Antibody edits against bacterial arsenate reductase

The target was a bacterial glutaredoxin-dependent arsenate reductase, an enzyme that reduces arsenate to arsenite. The binder, an antibody Fv, sat on a site made of helices and neighbouring loops.

Target sequence: MSDDTCLYFNPACSNCRGARDLLDERGVPVRIVEYLDERPGREELERLMGMLGIQDPREMMRSKEPQYAELGLATAGRDALLDAIVAHPILLQRPILVRGGRAIIARPPERLLELLAEDPAG

Starting design: VH: EVQLVESGAEVKKPGSSVKVSCKASGDTSDYPRYSWVRQAPGQGLEWMGGIIPKLGYANYAQKFQGRVTITADESTSTAYMELSSLRSEDTAVYYCAREELRDSPSGDNFYVMGVWGQGTTVTVSS VL: QSALTQPASVSGSLGQSVTISCTGSSSDIGDDGYVSWYQQHPGKAPNLMIYDDNRASGVSNRFSGSKSGNTASLTISGLQAEDEADYYCSSFNSKRIYVFGGGTKLTVL

This is the structural model for those sequences.
């Protein structure tokens, strides 16, 4: 569990492909989570929030998606936000690198290097 | 307001190396990112590579891989480009540029070069 | 030699419009490439004018950018003498690196 390295990934997203390519360049094995297909549930999203160190689900959401405005998510409560991501996985921000019980939203992709520097180097 | 000031003009012999500096001021970004672009006399612009100093991450255009090294010193807010094994065709103006992160309509991030240094003329003569 | 193809020169009369093209591969311009345009006056550093289809801060609305397929275009309307310069397209491409066009010299007649 704690050594599990995974990348929340959308193949249509250039940031995601950039993050995967950078991990490959660094020789880091990673499990690809195609979250639009694998559809994270409520418990997984709450773990992501904990690993990201965020309190508001909006900090891991894509506010420019049509569903965000259509569902009034700018003013929604925490449960409604998480339920919206469960129902509409496209709302989840990507890419997310999970490693060693911590996570980072790698936008731009090079930010993932912060998480790599903590574990294998020391 | 970001400003970039590059080191002065250089005259070099073939086979030697040159190291050009680029000092940034006024950059408040958490992860500033800088590129090097050169322009030979009468020629177009050519990207050489770039660096994110805070991450120690540099990348290079394929043409320059193996001859160029880009480094940075965060304590002085200065980026450096060193080009080795100089030839006469390396005679050019060398610009540093501060890249700016932008969002696309699809939600991807991309970079543009929004702020440029004044350029450093490097002359390689036999 | 340039990854992106631009005409070597274009010209237009004062007050008219010109369009400068920039053509590349699908990986350089297509769905995953982001094209920007730079203006360079003689002896000066390049200046960002357009990124994707947006104007950089302080750039006149006479300048506009567009993209269709693997071709990006810079259109300058209401030509003024000061628009005479070299214009470069660039792309932040699908490999997340920069490529440049060869440049276009604009002459205002």

Heavy- and light-chain residues carry the prefixes H: and L:, and target residues carry none. Numbering is sequential along each chain and follows no antibody scheme. The site included polar S14 and N15, basic R17, R62, K64 and R107, and nonpolar L22. It also covered the stretch from P108 to E114, where prolines and L113 lay among charged side chains. All structures and binding outcomes here were computed, and none was tested by experiment.

Round 1 combined H:I52Y, H:Y57R and H:G107W, which the model suggested greatly hindered recognition of the target. In the starting design, H:I52 rested against E110, H:Y57 lay across L22, E110 and L113, and the backbone of H:G107 hydrogen-bonded to R107. The variant could not be placed reliably, so its contacts were unknown, and no single edit could be blamed.

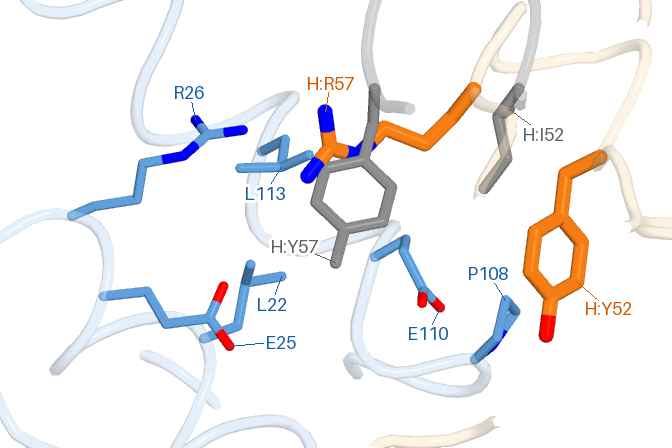
H:Y57R and H:I52Y near L22, E110 and L113, with old side chains in gray, new ones in orange and target residues in blue. These views use one predicted model apiece and draw its polar contacts as dashes; some don't hold up in repeat predictions, and the text doesn't count them.

Round 2 made H:Y57H, L:D32W and L:R96D, and predicted binding trailed far behind the running best, still the starting design. L:D32 had formed a salt bridge with R17, while L:R96 had hydrogen-bonded to N15 and touched P109. No dependable pose emerged. Removing one charge, reversing another and shrinking the ring at H:57 could each have contributed.

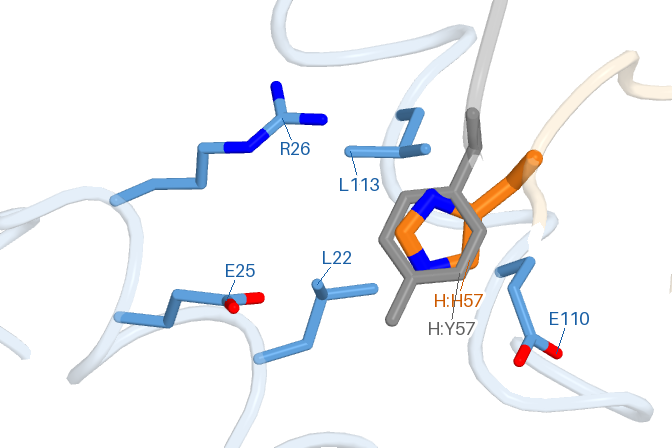
H:Y57H near L22, E110 and L113.

In round 3, swapping in L:R96N alone left a much weaker predicted binder. Asparagine is neutral and much shorter than arginine, so it may have failed to reach N15 and P109 or to complement nearby E110. That remained an inference, because the variant's position on the target was uncertain.

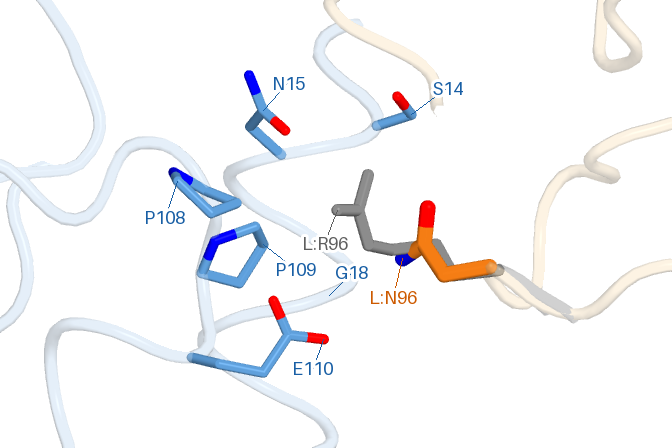
L:R96N laid onto the earlier pose, near N15, P109 and E110.

Round 4 introduced H:Y57R by itself, and the computed verdict was severe impairment. The model found no trustworthy arrangement for the complex. The tyrosine ring in CDR-H2 had covered L22 and L113, and a flexible, charged arginine was probably a poor partner for those leucines, even with acidic E110 close by.

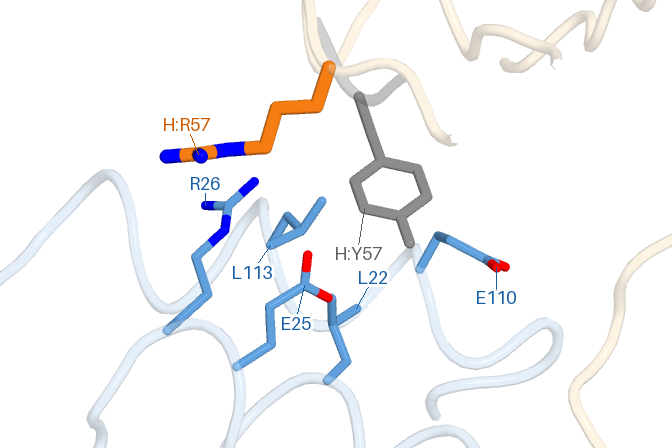
H:Y57R laid onto the earlier pose, near L22, E110 and L113.

In round 5, H:D108W was expected to lower affinity sharply. The aspartate in CDR-H3 had sat against S14 and hydrogen-bonded to it. The variant had no reliable pose, but a bulky indole plausibly neither fitted this polar spot nor replaced the carboxylate as a hydrogen-bond acceptor.

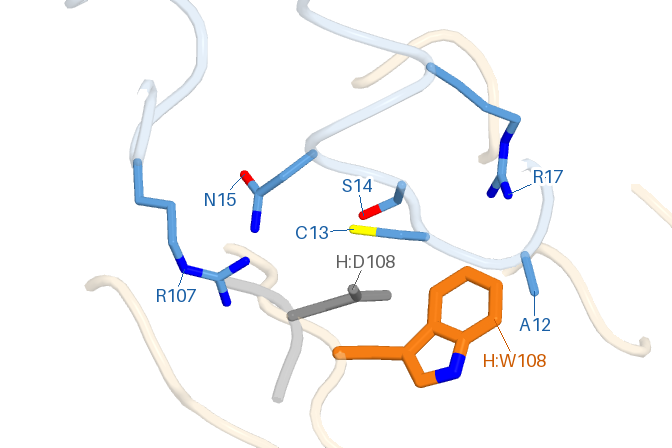
H:D108W near C13, S14, N15 and R17.

Round 6 brought together H:Y57H, H:D103W and H:Y111I, and modelled binding fell far short of the running best. Beforehand, H:D103 had only grazed K64, H:Y111 had leaned on P108, and H:Y57 had covered the leucine patch. With the new complex unresolved, the contacts could not show which edit mattered.

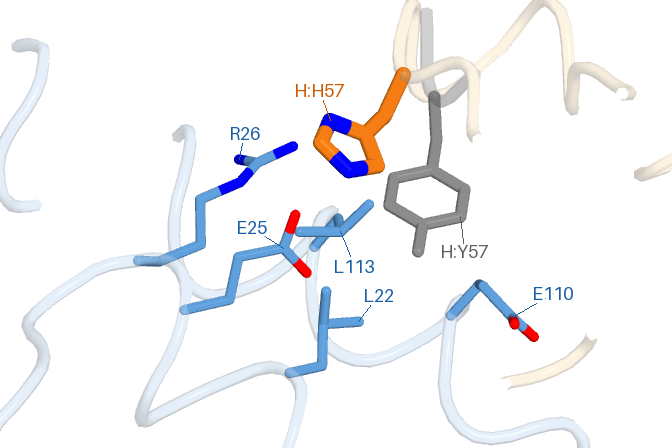
H:Y57H laid onto the earlier pose, near L22, E110 and L113.

Round 7 tried H:Y31S, H:L55Y and L:R96V, which the model suggested strongly hindered recognition. H:Y31 had hydrogen-bonded to E114, and H:L55 had lain against E110 and E114. Serine and valine probably lacked the reach of the tyrosine and arginine they replaced, although the variant's placement was too uncertain to confirm this.

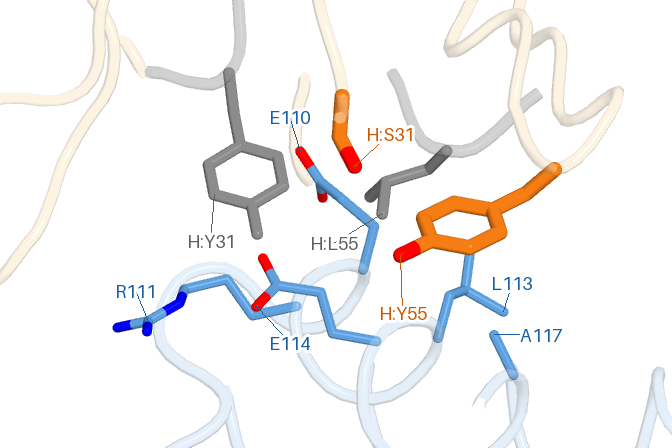
H:L55Y and H:Y31S near E110, R111, L113 and E114.

Round 8 made H:L55F, H:N109S and L:N93T, and predicted binding trailed that of the running best. H:F55 kept contact with E114 but traded E110 for L113. H:S109 lost the asparagine's hydrogen bond to N15 and merely brushed S14, N15 and R107. L:93 had no lasting target contact in either form, making the heavy-chain edits the likelier causes.

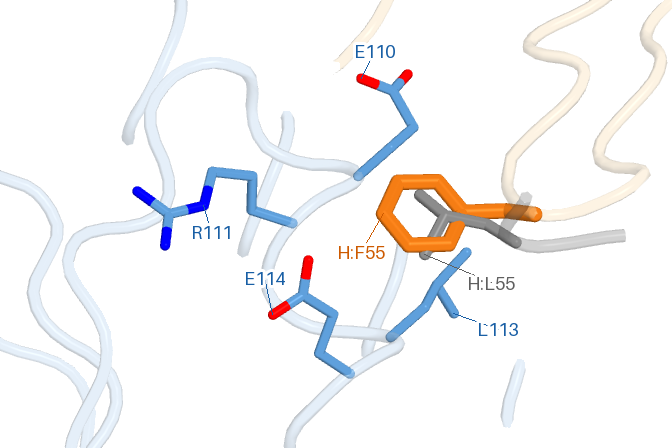
H:L55F near E110, L113 and E114.

In round 9, swapping in H:N109L gave a stronger predicted binder. The asparagine had hydrogen-bonded to N15, whereas the leucine settled against R107 and P108. Nonpolar contact with the proline ring and the arginine's aliphatic stem was apparently worth more than the polar interaction it replaced. This variant became the running best.

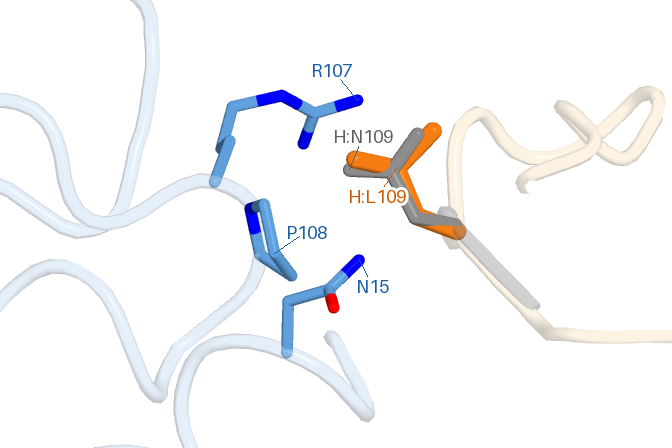
H:N109L near N15, R107 and P108.

Round 10 introduced H:D30E, H:E99D and H:D103E, and the computed verdict was improvement. In the running best, H:D103 formed a salt bridge with K64. Glutamate, one methylene longer, bridged to both K64 and R107. Neither H:30 nor H:99 held a steady target contact before or after, so that extra reach was the simplest explanation, though it was not tested alone. All three edits were carried forward.

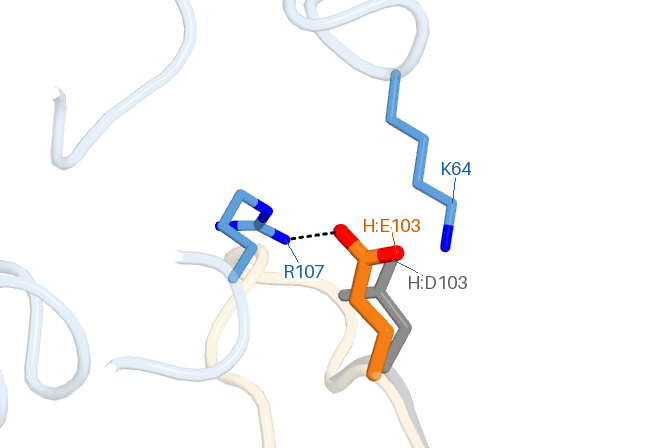
H:D103E near K64 and R107.

In round 11, H:Y31W, H:Y57H and H:E103D were expected to lower affinity greatly. H:W31 still lay against R111 and E114 but lost the tyrosine's hydrogen bonds to both. H:D103 kept the salt bridge to K64 and gave up the one to R107, while H:H57 retained contact with E110 and L113. Elsewhere, H:L55 came away from E114, and L:R96 lost a salt bridge it had by then formed with E110. The lost polar interactions plausibly added up.

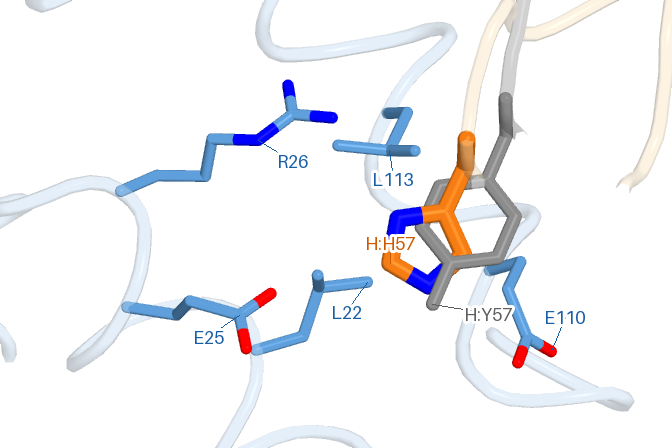
H:Y57H near L22, E110 and L113.

Round 12 combined H:L55Y, H:G107W and H:L109I, and the variant's modelled binding underperformed the running best by a wide margin. H:Y55 hydrogen-bonded to E114 and touched L113 but left E110 and R111. Its neighbour H:Y57 also left E110, gaining a hydrogen bond to E25. H:W107 reached R62, K64 and E65 but lost the glycine's backbone bond to N15. H:I109 kept most of the leucine's contacts, except its packing against N15. The new contacts apparently did not make up for those lost around E110 and N15.

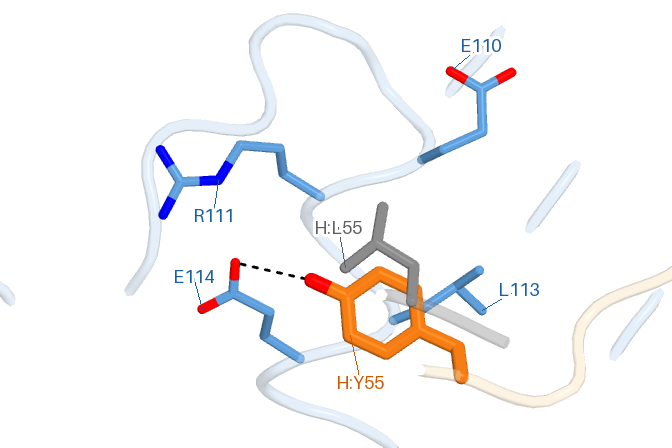
H:L55Y near E110, R111, L113 and E114.

Round 13 tried H:L55F, H:E100D and H:L109S, which the model suggested severely hindered recognition. Again an aromatic ring at H:55 met L113 and E114 while leaving E110, and again H:Y57 bonded to E25. H:S109 retained only P108, and H:100 made no steady contact either way. The H:Y31 hydrogen bond to R111 and the H:E103 salt bridge to R107 also disappeared. H:F55 and H:S109 came together here, as in round 8, so their effects could not be separated.

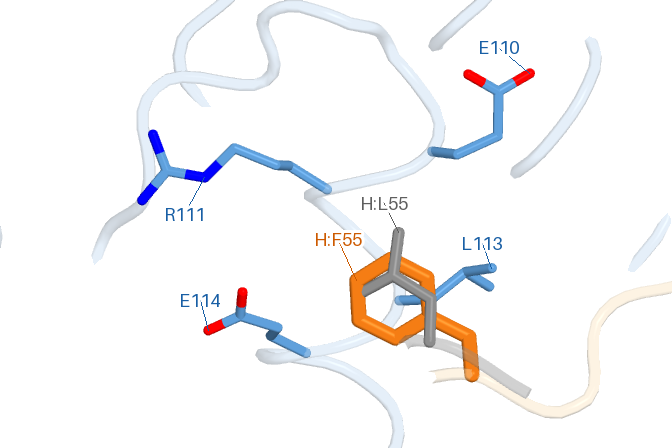
H:L55F near E110, R111, L113 and E114.

Round 14 made H:L101N, H:G114D and L:Y98H, and predicted binding surpassed that of the running best. H:N101 rested on P108 as the leucine had, and the other two positions had no persistent target contact before or after. The differences lay elsewhere: H:Y31 gained contact with P108, H:D108 took up packing against N15 as H:L109 lost it, and L:Y34 hydrogen-bonded to S14. The loops may have settled differently, but the edited residues' own contacts did not explain the gain. All three edits were kept.

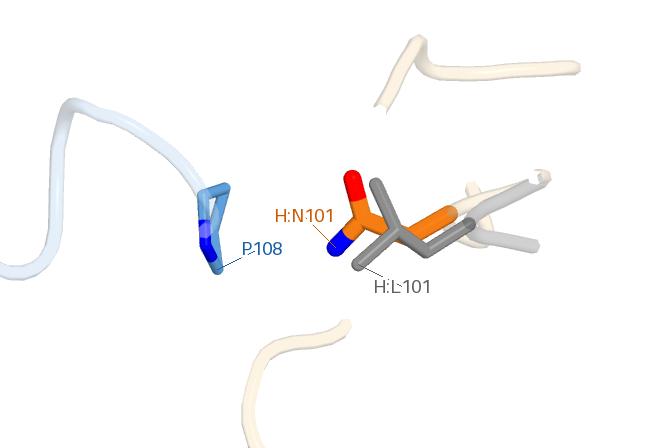
H:L101N beside P108.

In round 15, swapping in H:D108Q left a far weaker predicted binder. Glutamine preserved the hydrogen bonds to the side chain and backbone of S14 but no longer lay against N15. H:G107 and H:L109 regained contacts with N15, yet H:Y31 and H:N101 lost P108, and H:L55 lost R111. Together with round 5, this suggested that aspartate's short length, its charge or both mattered beyond hydrogen bonding.

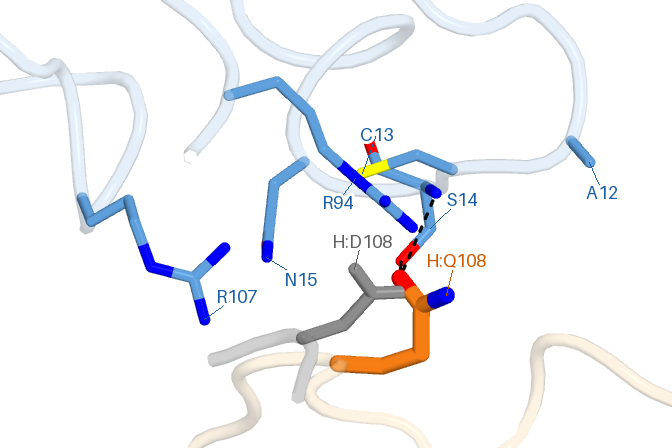
H:D108Q near S14, N15, R94 and R107.

The best design overall was that of round 14, predicted to bind far better than the start. It carried H:D30E, H:E99D, H:L101N, H:D103E, H:N109L, H:G114D and L:Y98H.

Final design: VH: EVQLVESGAEVKKPGSSVKVSCKASGDTSEYPRYSWVRQAPGQGLEWMGGIIPKLGYANYAQKFQGRVTITADESTSTAYMELSSLRSEDTAVYYCARDENRESPSGDLFYVMDVWGQGTTVTVSS VL: QSALTQPASVSGSLGQSVTISCTGSSSDIGDDGYVSWYQQHPGKAPNLMIYDDNRASGVSNRFSGSKSGNTASLTISGLQAEDEADYYCSSFNSKRIHVFGGGTKLTVL

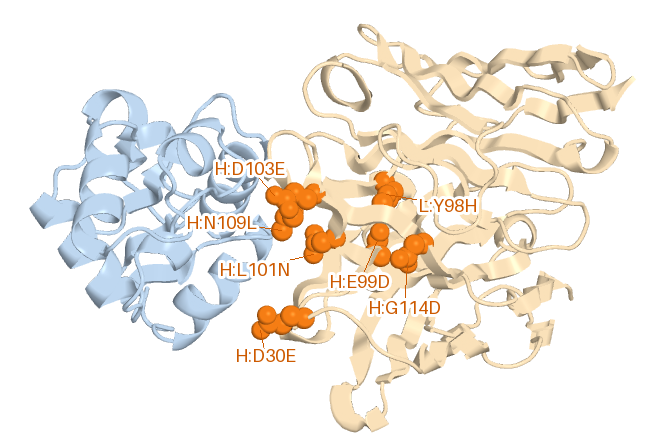
The final complex, with the target in pale blue, the binder in pale orange and side chains that differ from the start as orange spheres.

The predictions favored a binder that met the target's prolines and leucines with nonpolar surface and its charges with opposite ones. Single edits gave the firmest evidence. They supported tyrosine at H:57 over L22, E110 and L113, a compact aspartate at H:108 against S14 and N15, leucine at H:109 against R107 and P108, and a long, positive arginine at L:96 beside P109 and E110. Combined edits pointed more tentatively to glutamate at H:103 for K64 and R107, a hydrogen-bonding tyrosine at H:31 for R111 and E114, and leucine at H:55 for E110, R111 and E114. The modelled interface also drew on H:I52 against E110, L:D32 paired with R17, L:Y34 bonded to S14, and backbone bonds from H:S106 and H:G107.

The predictions disfavored arginine at H:57, tryptophan or glutamine at H:108, and asparagine at L:96. Aromatic rings at H:55, histidine at H:57, tryptophan at H:107 and serine at H:109 appeared only in designs predicted to bind less well, though always alongside other edits.